The target is the putative Se/S carrier protein-like domain-containing protein from Eubacteriales.

Target sequence: MKEYIATFHTHFSAMMSGKKMEAAGISYSLEPVPRSLSSSCGTCIRFQAEDWKEEWMDKDCDSIYEVLGEKDKNPEYQKIISLS

Starting antibody Fv, with heavy (HC) and light (LC) chains each numbered sequentially: VH: EVKLHQSGAELVNPGASVKISCKAPGYLFTEGIMEWVKQRPGHGLEWIGEIAAEFDLTNYNEKFKDKATFTADTSSNTAYMQLSSLTSDDSAVYYCAKGSFSYWGQGTTVTVSS VL: DIELTQSPSSMYASLGERVTITCKASQDVSKYVNWFQQKPGKSPKTLIYHTSKLMDGVPSRFSGSGSGQDYSLIISSLEFEDMGIYYCLQRGSNTFTFGGGTKLELK

Predicted complex (target, then binder):
Amino acid sequence: MKEYIATFHTHFSAMMSGKKMEAAGISYSLEPVPRSLSSSCGTCIRFQAEDWKEEWMDKDCDSIYEVLGEKDKNPEYQKIISLS
Amino acid sequence: EVKLHQSGAELVNPGASVKISCKAPGYLFTEGIMEWVKQRPGHGLEWIGEIAAEFDLTNYNEKFKDKATFTADTSSNTAYMQLSSLTSDDSAVYYCAKGSFSYWGQGTTVTVSS
Amino acid sequence: DIELTQSPSSMYASLGERVTITCKASQDVSKYVNWFQQKPGKSPKTLIYHTSKLMDGVPSRFSGSGSGQDYSLIISSLEFEDMGIYYCLQRGSNTFTFGGGTKLELK
């Protein structure tokens, strides 16, 4: 199981992605983008899965990050892909 | 070439309501978001809001939240916008669009009589 | 709401001229900008999405560029059929907004 963050510029696009993930049986959390994540987006979805799938995301999803854990008490993220 | 088909022109009295339809091909309608746009004669474009019929989700421009109501009928691949309490300021051409505004309807002219 | 300021509001240009239309956003819109052409009595036609991606069937003389708050539509060599009104749209925020439009007329 890995932890991911998907970022969105609009709440509507994030909600659309949440509904798609809910339909696929994937648990998720709608959240403000963490301050420690370098992104211009305001909203994100945090979720756990063995792998992410593009079909879970609204077509206006901005980017997907993997949460790698912590380094010096700060969350560490790796951008996997820019979708937009 | 993908086309959205809108209902015909409407001449209505002040204070009345009107319901505009927008039909899309089934493959396009079933998934994604329908957008609604207002254009007053000789003026620019205003975004009214959007509906995702698959999930029964709506998002309205705050300016229009008390004016417009979106619905959809997935069995007929048709989205609807109802405009209420019509005034002369509501006289405009109204468009539907899909695919992040890639495909547009032909427009529906609403004229509110004075 | 993010205000989009289009410039110029209108212009005359000659056939074969390079035309540049600009769209300045009041905030960073992260390249979520579309460009439309509208001819008299017709619905808008999408030319460009996500700043620079050309819609299928749109002539290659059209191009788009920009980032942050500043975006441009470029017609490399004006053709007669390019007359009309051009609009930008931002989709980088919860409320989408259009620019005021640019009327392009032949000289």
């Amino acid at each position: 199981m890995k932890e991911y963050i998907a970022t969105f510029h609009t709440h509507f696009s994030a909600m659309m992605s949440g509904k798609k993930m809910e339909a696929a049986g994937i648990s998720y959390s709608l959240e403000p983008v963490p301050r420690s994540l370098s992104s211009s987006c305001g909203t994100c979805i945090r979720f756990q899965a063995e792998d992410w799938k593009e079909e879970w995301m609204d077509k206006d999803c901005d980017s997907i990050y993997e949460v790698l854990g912590e380094k010096d008490k700060n969350p560490e993220y790796q951008k996997i892909i820019s979708l937009s | 070439e993908v086309k959205l088909h809108q209902s015909g022109a409407e001449l209505v009295n002040p204070g009345a309501s009107v319901k505009i339809s927008c039909k899309a091909p089934g493959y396009l309608f079933t998934e994604g978001i329908m957008e609604w746009v207002k254009q007053r004669p000789g003026h620019g474009l205003e975004w009214i809001g959007e509906i995702a019929a698959e999930f029964d989700l709506t998002n309205y421009n705050e300016k229009f939240k008390d004016k417009a109501t979106f619905t959809a009928d997935t069995s007929s691949n048709t989205a609807y916008m109802q405009l209420s309490s019509l005034t002369s300021d509501d006289s405009a051409v109204y468009y539907c669009a899909k695919g992040s505004f890639s495909y547009w309807g032909q427009g529906t002219t609403v004229t509110v009589s004075s | 709401d993010i205000e989009l300021t289009q410039s110029p509001s209108s212009m005359y240009a000659s056939l074969g001229e390079r035309v540049t239309i600009t769209c300045k956003a009041s905030q960073d819109v992260s390249k979520y900008v579309n460009w439309f052409q509208q001819k008299p009595g017709k619905s808008p036609k999408t030319l460009i999405y996500h700043t620079s991606k050309l819609m299928d069937g749109v002539p290659s003389r059209f191009s788009g560029s920009g980032s942050g708050q500043d975006y441009s539509l470029i017609i490399s060599s004006l053709e007669f059929e390019d007359m009309g009104i051009y609009y930008c749209l931002q989709r980088g925020s919860n409320t989408f907004t259009f620019g005021g439009g640019t009327k392009l007329e032949l000289k």

All structures and binding effects described here are model predictions, and experiments might show something different.

## Step 1: LC S93A

The mutation LC S93A leaves predicted binding essentially unchanged. Ser93, in CDR-L3, only grazes target His9 and Thr10, and alanine does the same. The serine hydroxyl therefore seems to contribute little, and the starting design remains the parent.

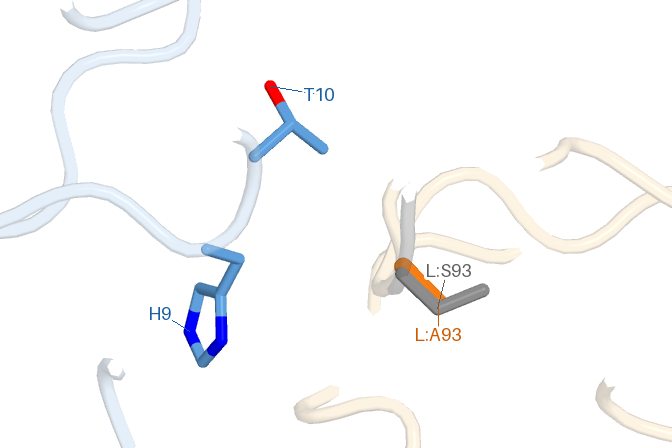
LC S93A beside target His9 and Thr10, with the old side chain in gray, the new one in orange and target residues in blue. Dashes in these pictures mark polar contacts in a single prediction; the text follows the consensus of the predictions, so the two can differ.

## Step 2: HC S100R

With HC S100R, the design is predicted to bind more tightly. Ser100 in CDR-H3 donates or accepts a hydrogen bond with target Lys59, a residue flanked by aspartates. Arginine gives up that bond but forms salt bridges with target Asp58 and Asp60, and also packs against Asp60. A long, positively charged side chain appears to suit this acidic stretch better than a short, neutral one. The variant becomes the parent.

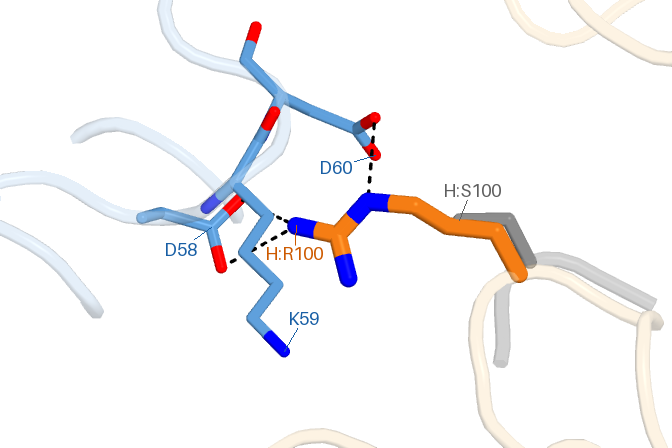
HC S100R with target Asp58, Lys59 and Asp60.

## Step 3: LC H50N

LC H50N performs on a par with the parent in silico. His50 in CDR-L2 rests against the target's Ser84, whereas asparagine makes no lasting contact. Elsewhere, LC Ser30 gains packing against target His9, and LC Tyr32 packs against target Asp60 and hydrogen-bonds to its backbone. These gains may offset the loss, or the histidine contact may simply matter little. His50 is retained.

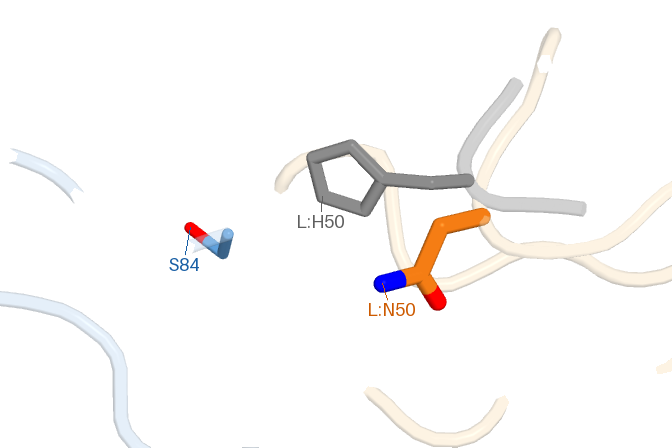
LC H50N near target Ser84.

## Step 4: HC T58G

Introducing HC T58G is expected to hurt binding. Neither threonine nor glycine at this CDR-H2 position does more than brush target Phe12. The neighbouring HC Leu57, however, loses its packing against target Met16 and Lys19, while LC Ser30 picks up a contact with target His9. Glycine makes a backbone more flexible, so it plausibly weakens the support that holds Leu57 against the target helix. The mutation is discarded.

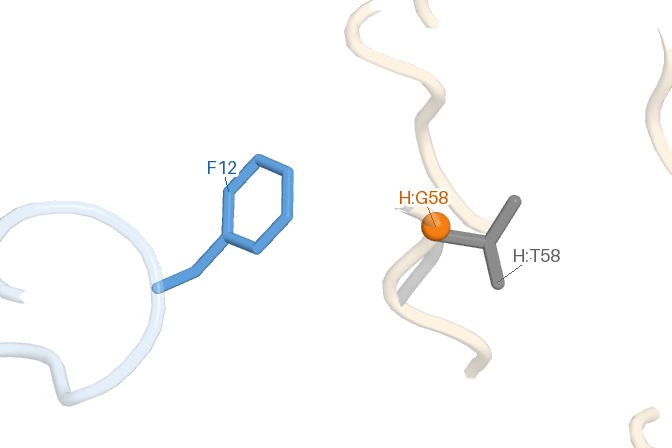
HC T58G near target Phe12.

## Step 5: HC T58V

For HC T58V, no appreciable change in binding is predicted. Valine has nearly the shape of threonine, with a methyl group in place of the hydroxyl, and stays just as marginal to target Phe12. This time HC Leu57 keeps its contacts, which suggests that the position benefits from a side chain but does not need a polar one. The parent is unchanged.

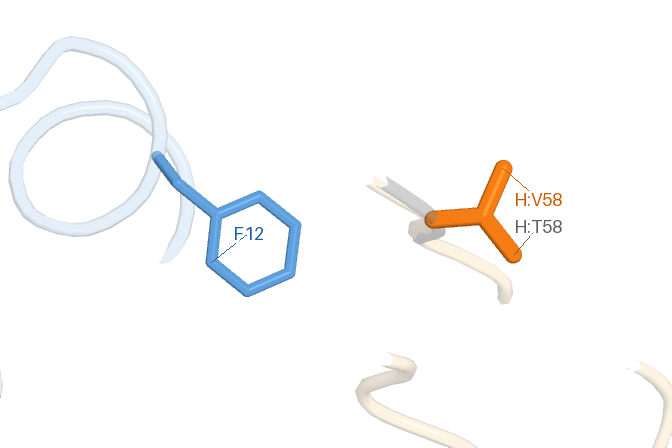
HC T58V near target Phe12.

## Step 6: LC N94D

The LC N94D variant outperforms the parent in silico. Asn94 in CDR-L3 hydrogen-bonds to the backbone of target His11. Aspartate preserves this bond and adds packing against target Thr10, and LC Ser30 gains contact with target His9. His11 lies at the start of a helix, where exposed backbone NH groups and the helix dipole generally favor a negative charge, so the carboxylate may be a better partner than the amide. Asp94 is carried forward.

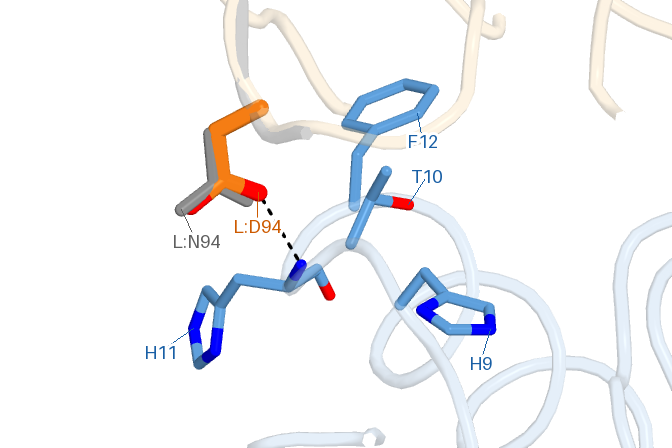
LC N94D with target His9, Thr10, His11 and Phe12.

## Step 7: HC T58L

HC T58L is expected neither to help nor to hurt. Although larger than threonine, leucine still makes only glancing contact with target Phe12. Threonine, valine and leucine thus behave alike and only glycine falls short, consistent with a role in supporting the loop. Thr58 stays.

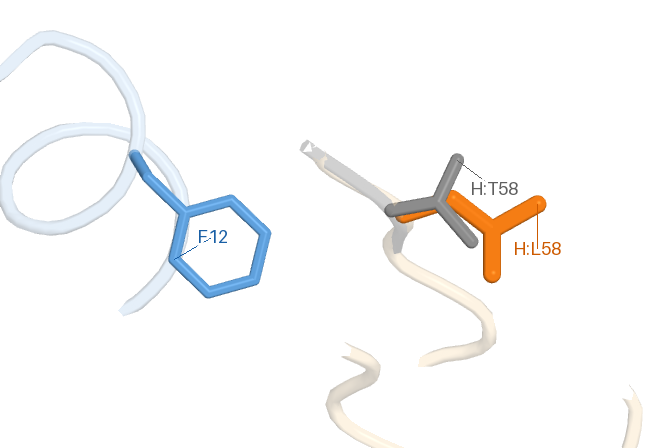
HC T58L near target Phe12.

## Step 8: HC G99D

Tighter binding is predicted for HC G99D. Gly99 in CDR-H3 has no persistent contact with the target, whereas aspartate forms a salt bridge with target Lys59, the lysine whose hydrogen bond was given up in step 2. HC Asp99 and Arg100 now present adjacent opposite charges to target Lys59 and Asp60, and this complementarity probably accounts for the gain. The variant is adopted as the parent.

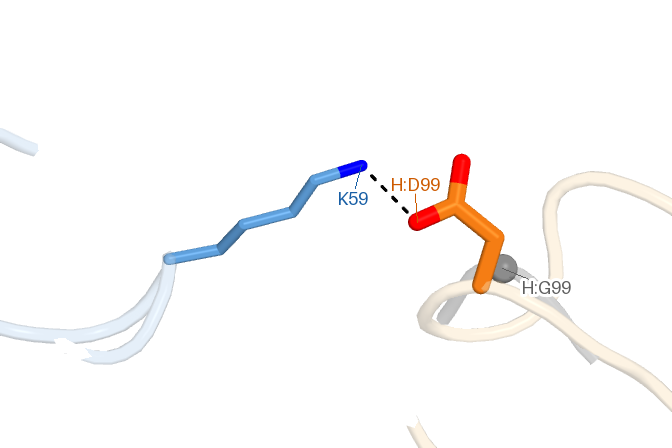
HC G99D with target Lys59.

## Step 9: LC S93A

Repeated on the current parent, LC S93A again makes little difference in silico. Alanine, like serine, lies at the fringe of target His9 and Thr10. The adjacent LC Asp94 loses a hydrogen bond to target His11, with no evident overall cost. The parent keeps Ser93.

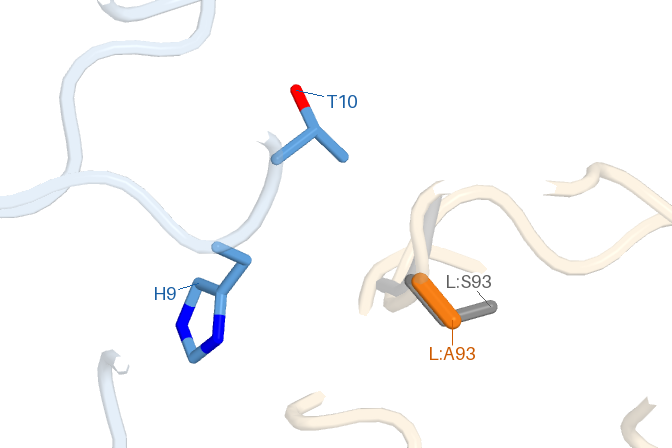
LC S93A beside target His9 and Thr10.

## Step 10: LC R91K

The design carrying LC R91K is predicted to bind more weakly. Arg91 in CDR-L3 forms a salt bridge with target Asp60, and lysine does too, so the contacts alone do not explain the decline. One possibility is that arginine's flat guanidinium group, with its greater reach and multiple hydrogen-bond donors, meets the carboxylate with better geometry. Arg91 is kept.

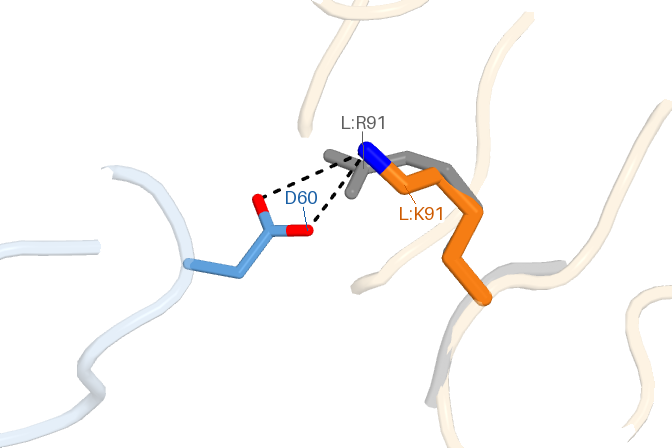
LC R91K with target Asp60.

## Step 11: LC M55L

Predicted binding holds level with LC M55L. Neither methionine nor leucine at this CDR-L2 position engages the target steadily. A neutral result is unsurprising for an exchange of similar hydrophobic residues away from the interface, and the mutation is not taken forward.

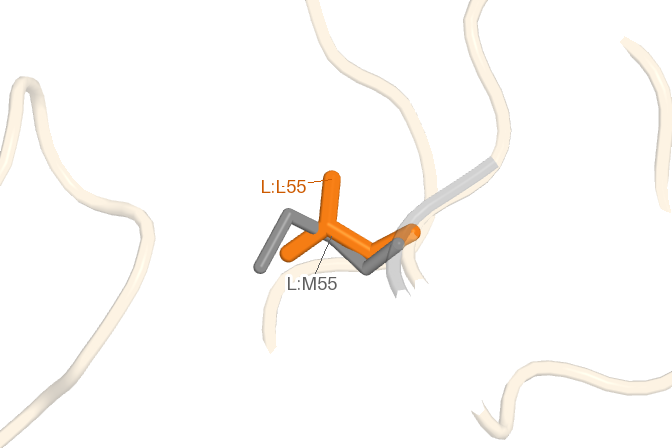
LC M55L, with no target residue close enough to be drawn.

## Step 12: LC R91K + LC S93A

Together, LC R91K + LC S93A underperform the parent in silico. Lys91 again bridges to target Asp60, and Ala93 again skims target His9 and Thr10. On this same parent, S93A alone is neutral and R91K alone is unfavorable, so the lysine is the likely cause. The pair is set aside.

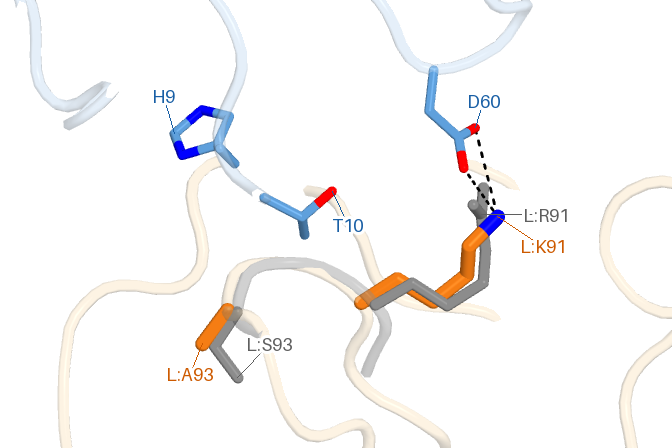
LC R91K + LC S93A with target His9, Thr10 and Asp60.

## Step 13: LC S30E

LC S30E is expected to hurt binding. In the parent, Ser30 of CDR-L1 packs against target His9. Glutamate keeps that contact and makes a hydrogen bond to target Ser40, while LC Tyr32 loses its bond to the backbone of target Asp60. This exchange does not clearly explain the result, although a longer, charged side chain may pay more for shedding water than its hydrogen bond returns. Ser30 remains.

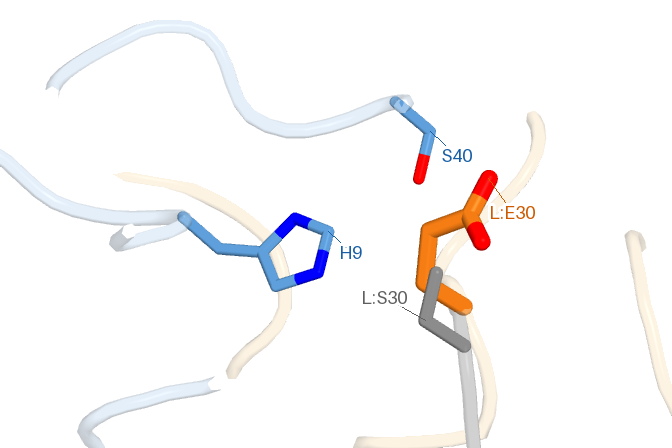
LC S30E with target His9 and Ser40.

## Step 14: HC I33A + LC S93A

The combination HC I33A + LC S93A outperforms the parent in silico. Ile33 in CDR-H1 packs against target Phe12 and Met16, whereas alanine reaches only Phe12. LC Ala93 stays peripheral to target His9 and Thr10. In addition, HC Arg100 loses its salt bridge to target Asp58, and LC Tyr32 its bond to the backbone of target Asp60.

Since contacts are only lost, they offer no direct explanation. S93A alone is neutral on this parent, which points to I33A, although that mutation is not tested by itself. The smaller residue may relieve crowding around Phe12. Both mutations enter the parent.

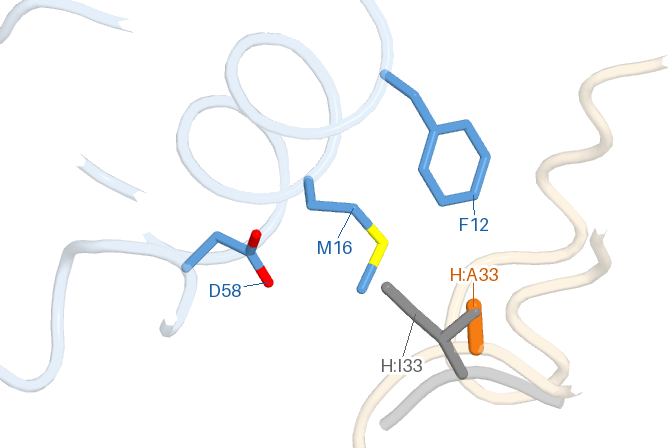
HC I33A, one mutation of the pair, with target Phe12, Met16 and Asp58.

## Step 15: HC A52V

With HC A52V, the design is predicted to bind much more weakly. Alanine and valine at this CDR-H2 position both pack against target Phe12 and Met16, but contacts shift across the interface. HC Ala33 loses target Phe12, HC Arg100 no longer packs against target Asp60, and LC Ser30 loses its hydrogen bond to target Ser40.

New contacts evidently fail to compensate: LC Tyr32 bonds to the backbone of target Asp60, and LC Asp94 packs against target Thr10 and bonds to the Phe12 backbone. The branched valine is probably too bulky for this site and displaces the target. Ala52 is retained.

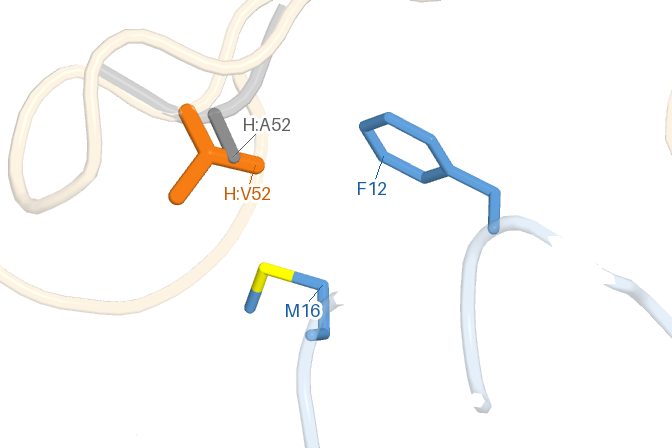
HC A52V with target Phe12 and Met16.

## The final design

The best design is that of step 14, carrying HC I33A + HC G99D + HC S100R + LC S93A + LC N94D. It far outperforms the starting design in silico, and its interface is modelled with confidence.

Final sequence: VH: EVKLHQSGAELVNPGASVKISCKAPGYLFTEGAMEWVKQRPGHGLEWIGEIAAEFDLTNYNEKFKDKATFTADTSSNTAYMQLSSLTSDDSAVYYCAKDRFSYWGQGTTVTVSS VL: DIELTQSPSSMYASLGERVTITCKASQDVSKYVNWFQQKPGKSPKTLIYHTSKLMDGVPSRFSGSGSGQDYSLIISSLEFEDMGIYYCLQRGADTFTFGGGTKLELK

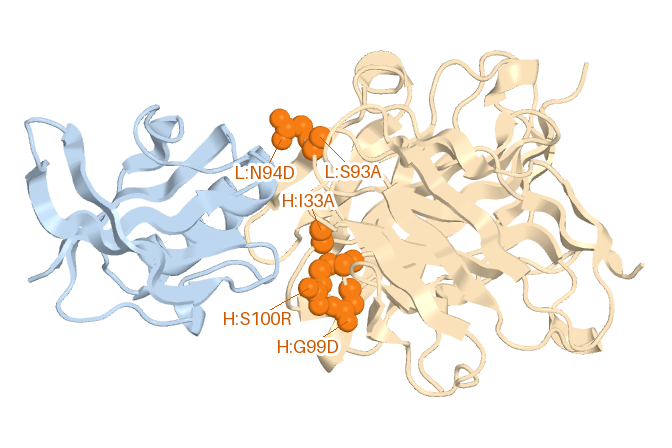
The final complex, with the target in pale blue, the binder in pale orange and the side chains that differ from the start as orange spheres.

## What the predictions favor

The target's helical patch of Phe12, Met15, Met16, Lys19 and Lys20 is covered by the heavy chain. The predictions favor small residues at HC 33 and especially HC 52, close to Phe12, in a design where the large hydrophobic HC Phe55 and Leu57 cover the helix further along. HC Glu50 and Asn59 also pack against Phe12, but these and the two hydrophobic residues were never varied.

Target Lys59 and Asp60 call for matched charges: aspartate at HC 99 for the lysine, and arginines at HC 100 and LC 91 for the aspartate. Aspartate is also preferred to asparagine at LC 94, facing the target His11 backbone. At the edge, serine is preferred to glutamate at LC 30, beside target Ser40, while the unvaried LC Tyr32 packs against target His9 and hydrogen-bonds to Asp62 and Ser84.

LC 50, 55 and 93 tolerate the substitutions tried. The changes the predictions advise against are glycine at HC 58, lysine at LC 91, glutamate at LC 30 and, most of all, the added bulk of valine at HC 52.